# Fitting a nanobody to the helices of rubrerythrin

The surface this nanobody covers is a helical face of rubrerythrin from Clostridia, where methionines and small residues form nonpolar patches among charged side chains. All the structures and binding effects described here are computed, and none has been measured in a laboratory.

Target sequence: MDSNNMMNTRDCLQRAWNNSMELVRDFEMYSKNIDDSKVSSTFKKMAEEQGMMAHNLRELFNQYDSQQK

Starting nanobody: QVQLVESGGGLVQAGDSLTLSCAASGRTSSIYTMGWFRQHPGKEREFVASIRLSDGSTYYADSVKGRFTISRDDVKNMVYLQMNSLKPEDTAVYYCAAILDDILILPPSLMDYWGQGTQVTVSS

The two are predicted to dock like this:
Amino acid sequence: MDSNNMMNTRDCLQRAWNNSMELVRDFEMYSKNIDDSKVSSTFKKMAEEQGMMAHNLRELFNQYDSQQK
Amino acid sequence: QVQLVESGGGLVQAGDSLTLSCAASGRTSSIYTMGWFRQHPGKEREFVASIRLSDGSTYYADSVKGRFTISRDDVKNMVYLQMNSLKPEDTAVYYCAAILDDILILPPSLMDYWGQGTQVTVSS
Repeated sequence: MDSNNMMNTRDCLQRAWNNSMELVRDFEMYSKNIDDSKVSSTFKKMAEEQGMMAHNLRELFNQYDSQQK
Repeated sequence: QVQLVESGGGLVQAGDSLTLSCAASGRTSSIYTMGWFRQHPGKEREFVASIRLSDGSTYYADSVKGRFTISRDDVKNMVYLQMNSLKPEDTAVYYCAAILDDILILPPSLMDYWGQGTQVTVSS
């Protein structure tokens, strides 16, 4: 955790992206390891949704970085 | 950029086996995960299998689990799909795909690169 109370846009995007990817990995692991088919399939859907969010954050971070002047 | 080229498709009989290959070339160092999708006539592409290149983790669609195996050769930049116990329902154009995110469960809308596809036809 940063000791700074204010984060710039780049740090917000990077932190959100990192946190989202942690959830993707967790949901993927839960989907693979849980025997209950309803719970497993729910985590599969959550992994897909979280992966879409992580991808959007990566693209936004890359767009922000590429617009530096 | 990355180019993906599939090979190994063809006509086989139900119960046969077939191996598809996907060669990746270009700036492949940015690829985290590769996978296979298929498209049945008149349908949207559906996920088949994926492999995370960093650790070799794999994921399979329920319809192919136990029959299909995805694998890789990092030296040759190749990904393979071993298809066993083929059924007429497996008839489709098979696409290799790659993504720049470290994601194993792949929605098709997120794929950064697609191959041209290879036809697999399984006759009864």

Residues are numbered sequentially along each chain, without an antibody numbering scheme. At the start, the binder's CDR3 lies across the helices, touching target M21 and H55 among others and making backbone hydrogen bonds to target E28. CDR2 reaches target E28, K32 and K44. Each mutant is made from, and compared with, the best design so far, called the working design.

## D101E, D102N and S109D

What happens if CDR3 has one acid lengthened, another neutralized and a third added?

Prediction: The mutant ranks lower and is set aside. Binder D101 forms a hydrogen bond with target H55 and a salt bridge with target R58, binder D102 pairs with target R25, and binder S109 grazes target M52. The mutant cannot be placed reliably, so its contacts are unknown, and no single substitution can be blamed.

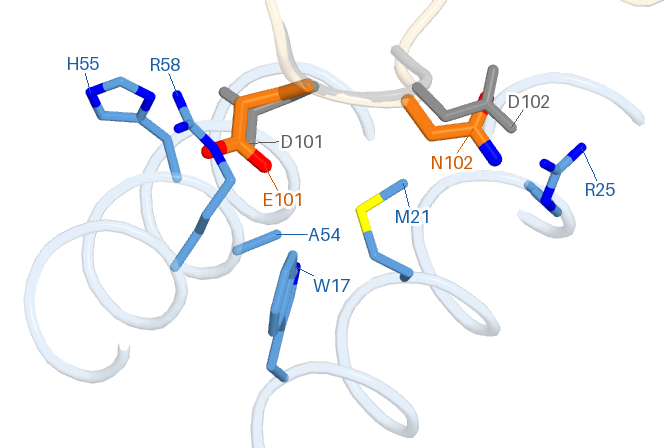
D101E and D102N overlaid on the working design's pose near target M21, R25, H55 and R58, with old side chains gray, new ones orange and target residues blue. In every panel, a dashed line is a polar contact in that particular model; some don't hold up in repeat predictions, and the text doesn't count them.

## Y32K, Y59F and I103F

How does the binder fare with a lysine in CDR1 and a phenylalanine in each of the other two loops?

Prediction: It is a far better predicted binder and becomes the working design. Binder I103 touches target M21 and G51, while F103 also reaches V24 and A54, plausibly because the small glycine and alanine leave room for a ring. Binder F59 keeps the tyrosine's contact with target K32 but not K44, and binder position 32 makes no lasting contact either way. Binder D102 loses its salt bridge to target R25, and binder P107 leaves target E48. F103 is a tempting explanation for the gain, but the three substitutions arrive together.

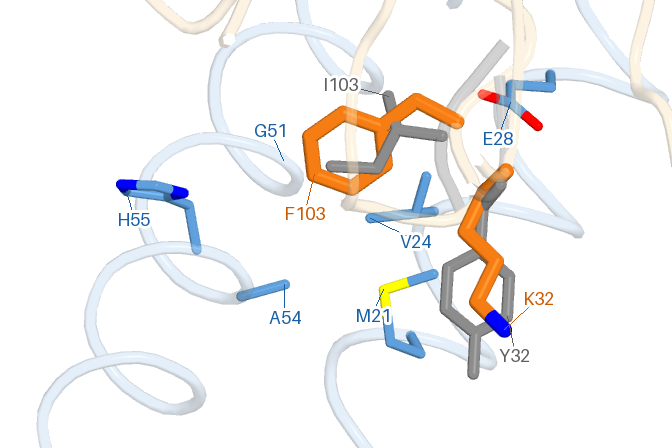
I103F and Y32K, with target M21, V24, G51 and A54.

## F59Q

What if a polar amide replaces this CDR2 ring?

Prediction: The effect is negative, so F59 stays. The ring rests against target K32, which glutamine only brushes. A flat ring probably covers the hydrocarbon stem of the lysine better.

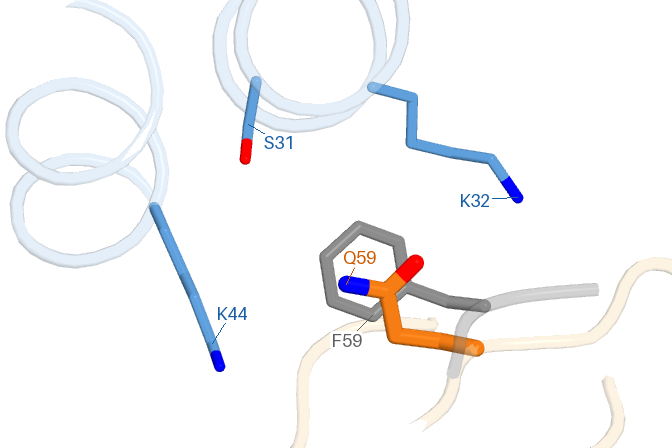
F59Q, with target S31, K32 and K44.

## D101T, D102A and L110T

Suppose CDR3 trades two acids and a leucine for small, neutral residues: what follows?

Prediction: The mutant is far inferior by the score and is dropped. In the working design, D101 bonds to target H55 and R58, D102 skims target M21, and L110 lies against target M52 and H55. Charge pairing and nonpolar contact may both suffer, but there is no dependable structure to show it.

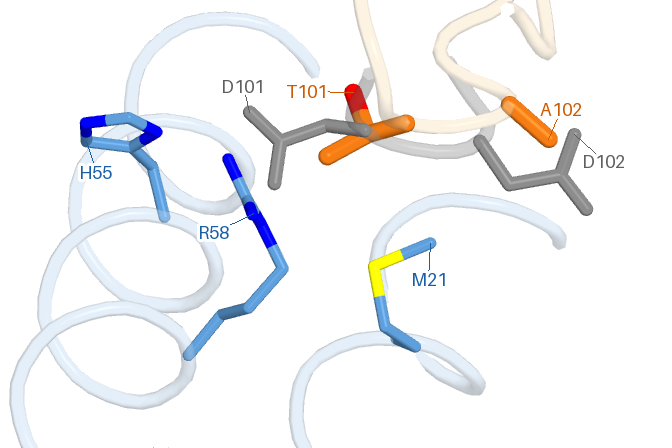
D101T and D102A overlaid on the working design's pose, with target M21, H55 and R58.

## R52A, D101S and F103M

What comes of removing a charge from each of CDR2 and CDR3 while swapping a CDR3 ring for methionine?

Prediction: By the model, this mutant is much less likely to bind, and it is not kept. Binder R52 and D101 form salt bridges with target E28 and R58, respectively, which alanine and serine cannot do. Methionine is also more flexible than the ring covering target M21, V24, G51 and A54. The new arrangement is uncertain, and the effects cannot be separated.

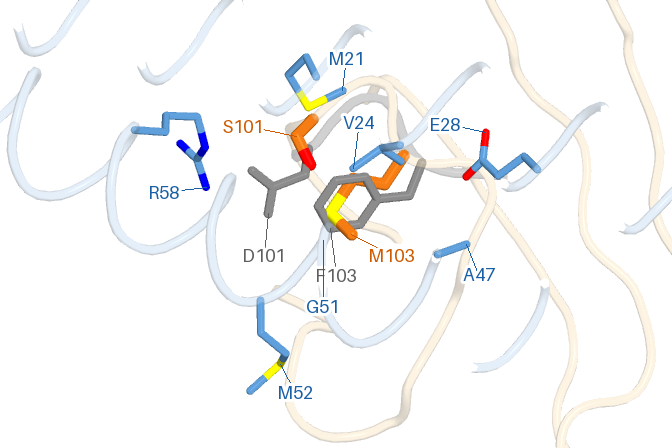
F103M and D101S overlaid on the working design's pose, with target M21, V24, G51 and R58.

## D101E

How does this CDR3 acid respond to one extra methylene group?

Prediction: The mutant ranks far lower, so aspartate stays. Glutamate keeps the hydrogen bond to target H55 and the salt bridge to target R58, and adds packing against that arginine. Binder D102 even regains its bridge to target R25. These contacts do not explain the loss, though the longer side chain may strain the loop.

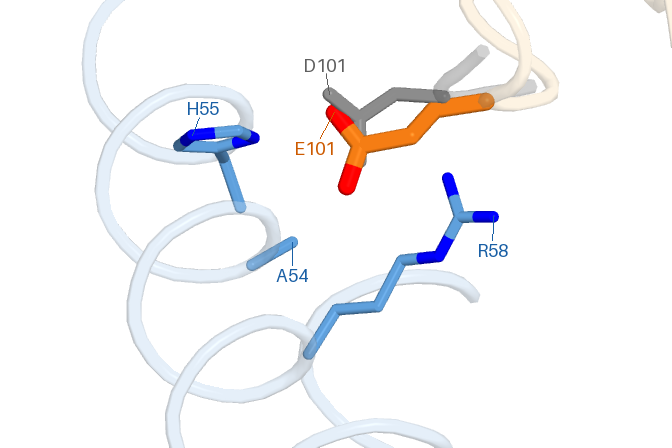
D101E, with target A54, H55 and R58.

## T58I

What does isoleucine do in place of this CDR2 threonine?

Prediction: The mutant ranks about level, and the working design keeps T58. Both residues form a hydrogen bond with target K32 through the backbone, which probably explains why the exchange matters little.

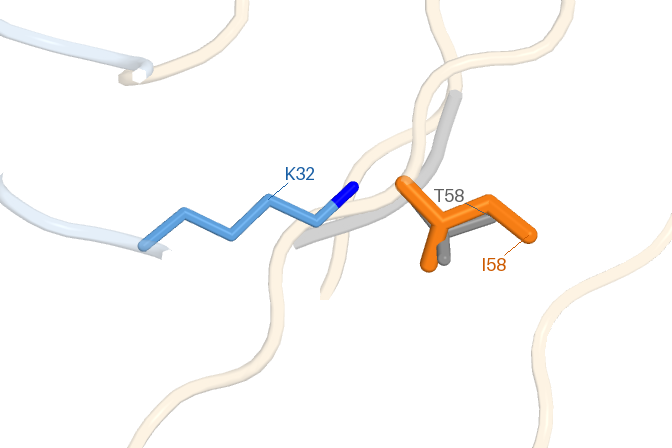
T58I, with target K32.

## R52N, D102Y and L110N

Where does a mutant rank with asparagines in CDR2 and CDR3 and a new CDR3 tyrosine?

Prediction: It ranks far lower and is discarded. The substitutions remove the arginine paired with target E28, enlarge a residue lightly touching target M21, and put a polar amide where leucine meets target M52 and H55. Any of these could contribute, and the model finds no convincing placement.

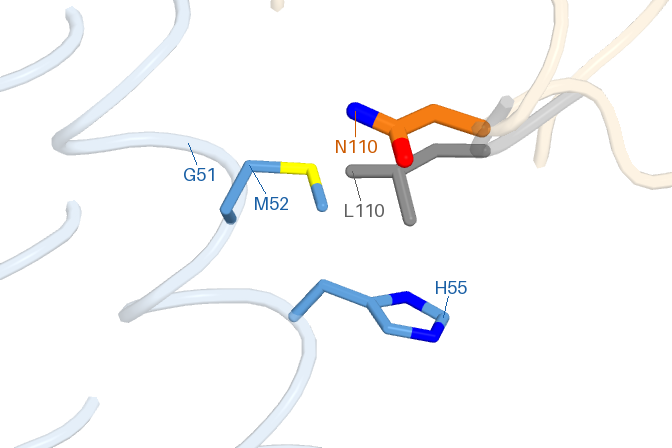
L110N overlaid on the working design's pose, with target G51, M52 and H55.

## D101T

What is the effect of threonine alone at this CDR3 position?

Prediction: The effect is strongly negative, and D101 remains. The mutant's contacts are unresolved, but neutral threonine cannot replace the salt bridge to target R58 and may miss the hydrogen bond to target H55. Together with D101E, this suggests that both charge and length matter.

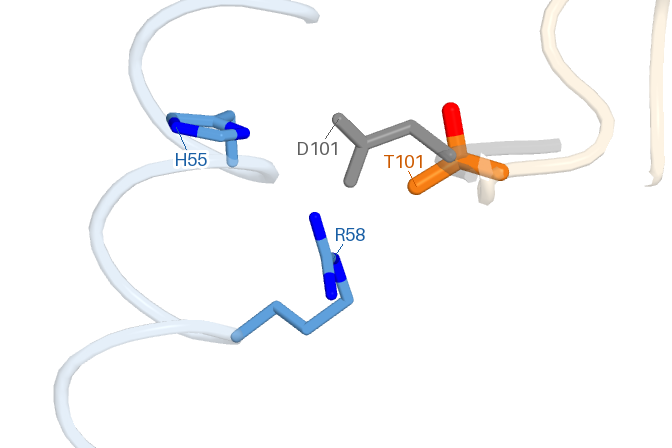
D101T overlaid on the working design's pose, with target H55 and R58.

## L110Y

How does tyrosine compare with leucine late in CDR3?

Prediction: The mutant is a poorer predicted binder, so L110 stays. Both side chains contact target M52 and H55. Elsewhere, binder I105 shifts from target E48 to A47, binder P108 meets target E48, and binder D112 gains a salt bridge to target R58. The bulkier ring may displace the loop, though the contacts give no clear reason for the decline.

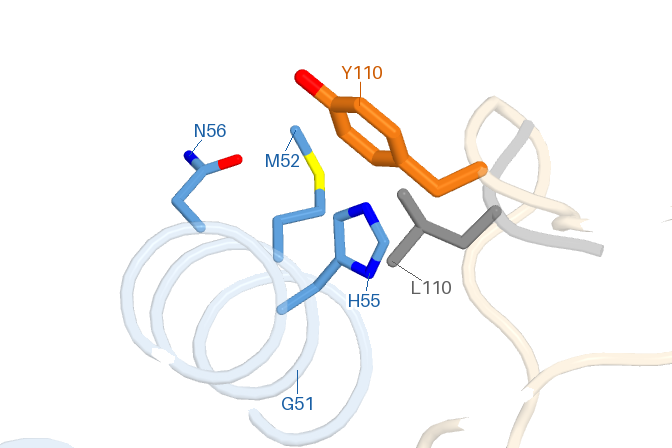
L110Y, with target G51, M52, H55 and N56.

## R52N

What happens when the only substitution turns this CDR2 arginine into asparagine?

Prediction: The mutant is far inferior by the score, and R52 is retained. The salt bridge to target E28 disappears, N52 finds no consistent partner, and binder F59 loses contact with target K32. Arginine's reach and positive charge seem to hold CDR2 against the target.

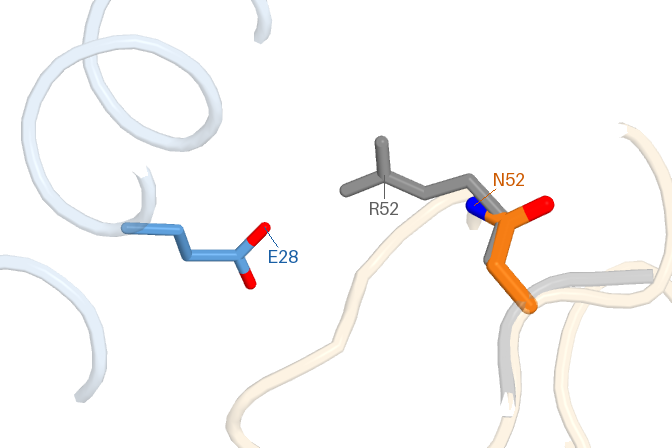
R52N, with target E28.

## F103A

What if this CDR3 side chain becomes a methyl group?

Prediction: The mutant is a much poorer predicted binder, so F103 stays. Phenylalanine spans target M21, V24, G51 and A54, whereas the alanine mutant has no trustworthy placement. Removing the ring presumably leaves that nonpolar patch uncovered.

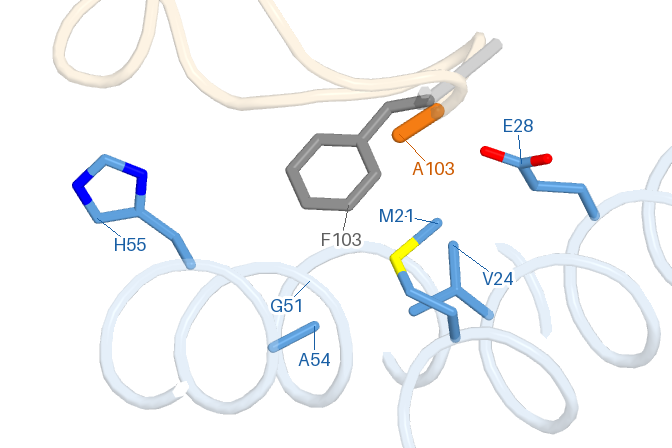
F103A overlaid on the working design's pose, with target M21, V24, G51 and A54.

## T58Y, F103S and L104I

How does a CDR2 tyrosine combine with serine and isoleucine in CDR3?

Prediction: The combination ranks far lower and is not carried forward. Binder T58 and L104 make backbone hydrogen bonds to target K32 and E28, respectively, and the mutant's position is too uncertain to tell whether these survive. Given F103A, losing the ring could be enough to cause the drop, although the other substitutions may contribute.

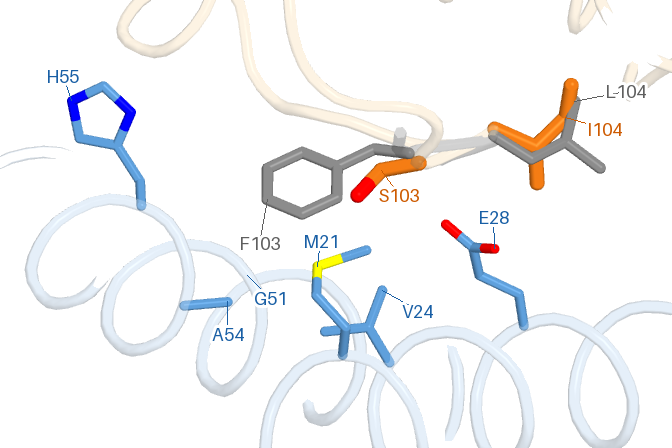
F103S and L104I overlaid on the working design's pose, with target M21, V24, E28 and G51.

## P107I

What follows when this CDR3 proline becomes isoleucine?

Prediction: The mutant is superior by the score and becomes the working design. Binder P107 has no persistent contact, while I107 lies against target E48 and M52. The branched hydrocarbon probably suits the methionine and the stem of the glutamate, and releasing proline's backbone constraint may also help.

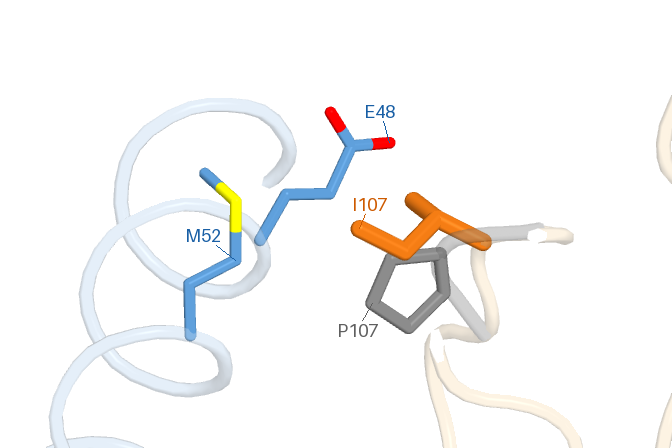
P107I, with target E48 and M52.

## S57N, F103L and L110Y

What results from asparagine in CDR2 alongside leucine and tyrosine in CDR3?

Prediction: The mutant is much less likely to bind, by the model, and is set aside. Binder S57 only grazes target K32, whereas N57 rests on it and forms a hydrogen bond. Binder Y110 adds target G51, but binder L103 keeps only target M21 and V24, losing G51 and A54. Binder D101 gains contact with target M21 but loses its hydrogen bond to H55, and binder D112 pairs with target R58. The new contacts apparently fail to offset the losses.

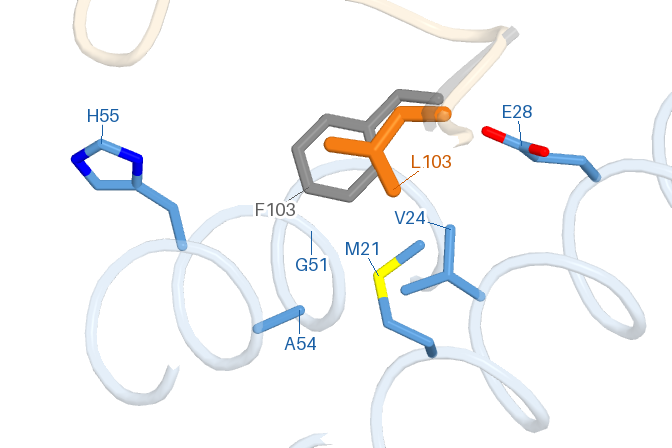
F103L, with target M21, V24, G51 and A54.

## F59Y, F103L and I107H

How does the binder rank with tyrosine back in CDR2, plus leucine and histidine in CDR3?

Prediction: It ranks far lower, leaving the working design unchanged. Binder Y59 touches target K32 and K44, as F59 now does, and adds a hydrogen bond to target S31. Binder L104 gains packing against target E28. However, binder L103 misses target A54, and binder H107 keeps target M52 but loses E48. Reduced coverage by CDR3 is a plausible cause, though no substitution is isolated.

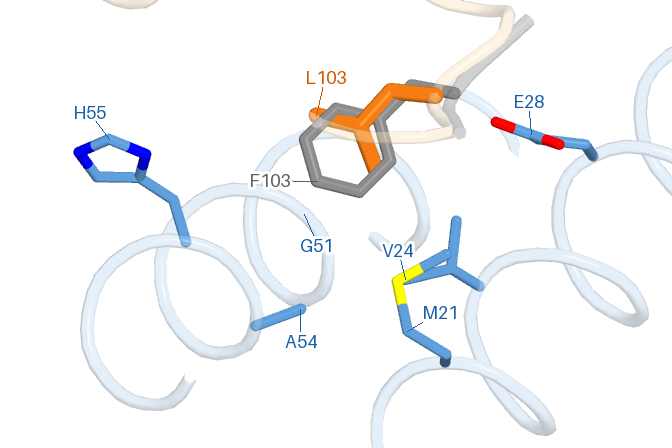
F103L, with target M21, V24, E28, G51 and A54.

## The resulting design: Y32K, Y59F, I103F and P107I

The best design overall carries these four substitutions. It ranks far higher than the start, and its interface is predicted with moderate confidence.

Final sequence: QVQLVESGGGLVQAGDSLTLSCAASGRTSSIKTMGWFRQHPGKEREFVASIRLSDGSTFYADSVKGRFTISRDDVKNMVYLQMNSLKPEDTAVYYCAAILDDFLILIPSLMDYWGQGTQVTVSS

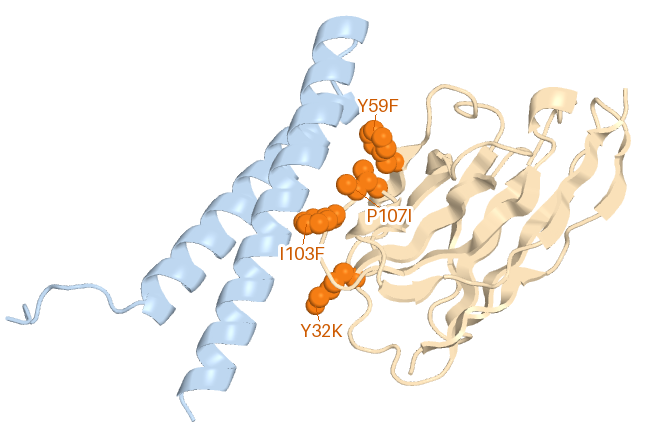
The whole final complex, with the target pale blue, the binder pale orange and the side chains that differ from the start as orange spheres.

## What does this target want from a binder?

The predictions favor nonpolar coverage held between two salt bridges. For the bridges, they favor arginine at binder position 52, facing target E28, and aspartate at 101, facing target H55 and R58. For coverage, they favor phenylalanine at 103 over target M21, V24, G51 and A54, isoleucine at 107 against target E48 and M52, leucine at 110 against target M52 and H55, and a ring at 59 beside target K32. Backbone hydrogen bonds from binder L104 and I105 to target E28, and from binder position 58 to target K32, complete the modelled interface.

On the binder, the predictions argue against neutralizing R52 or D101, lengthening D101, shrinking F103, or placing glutamine at 59 or tyrosine at 110. Added contacts alone are a poor guide, since several mutants gain them and still rank lower.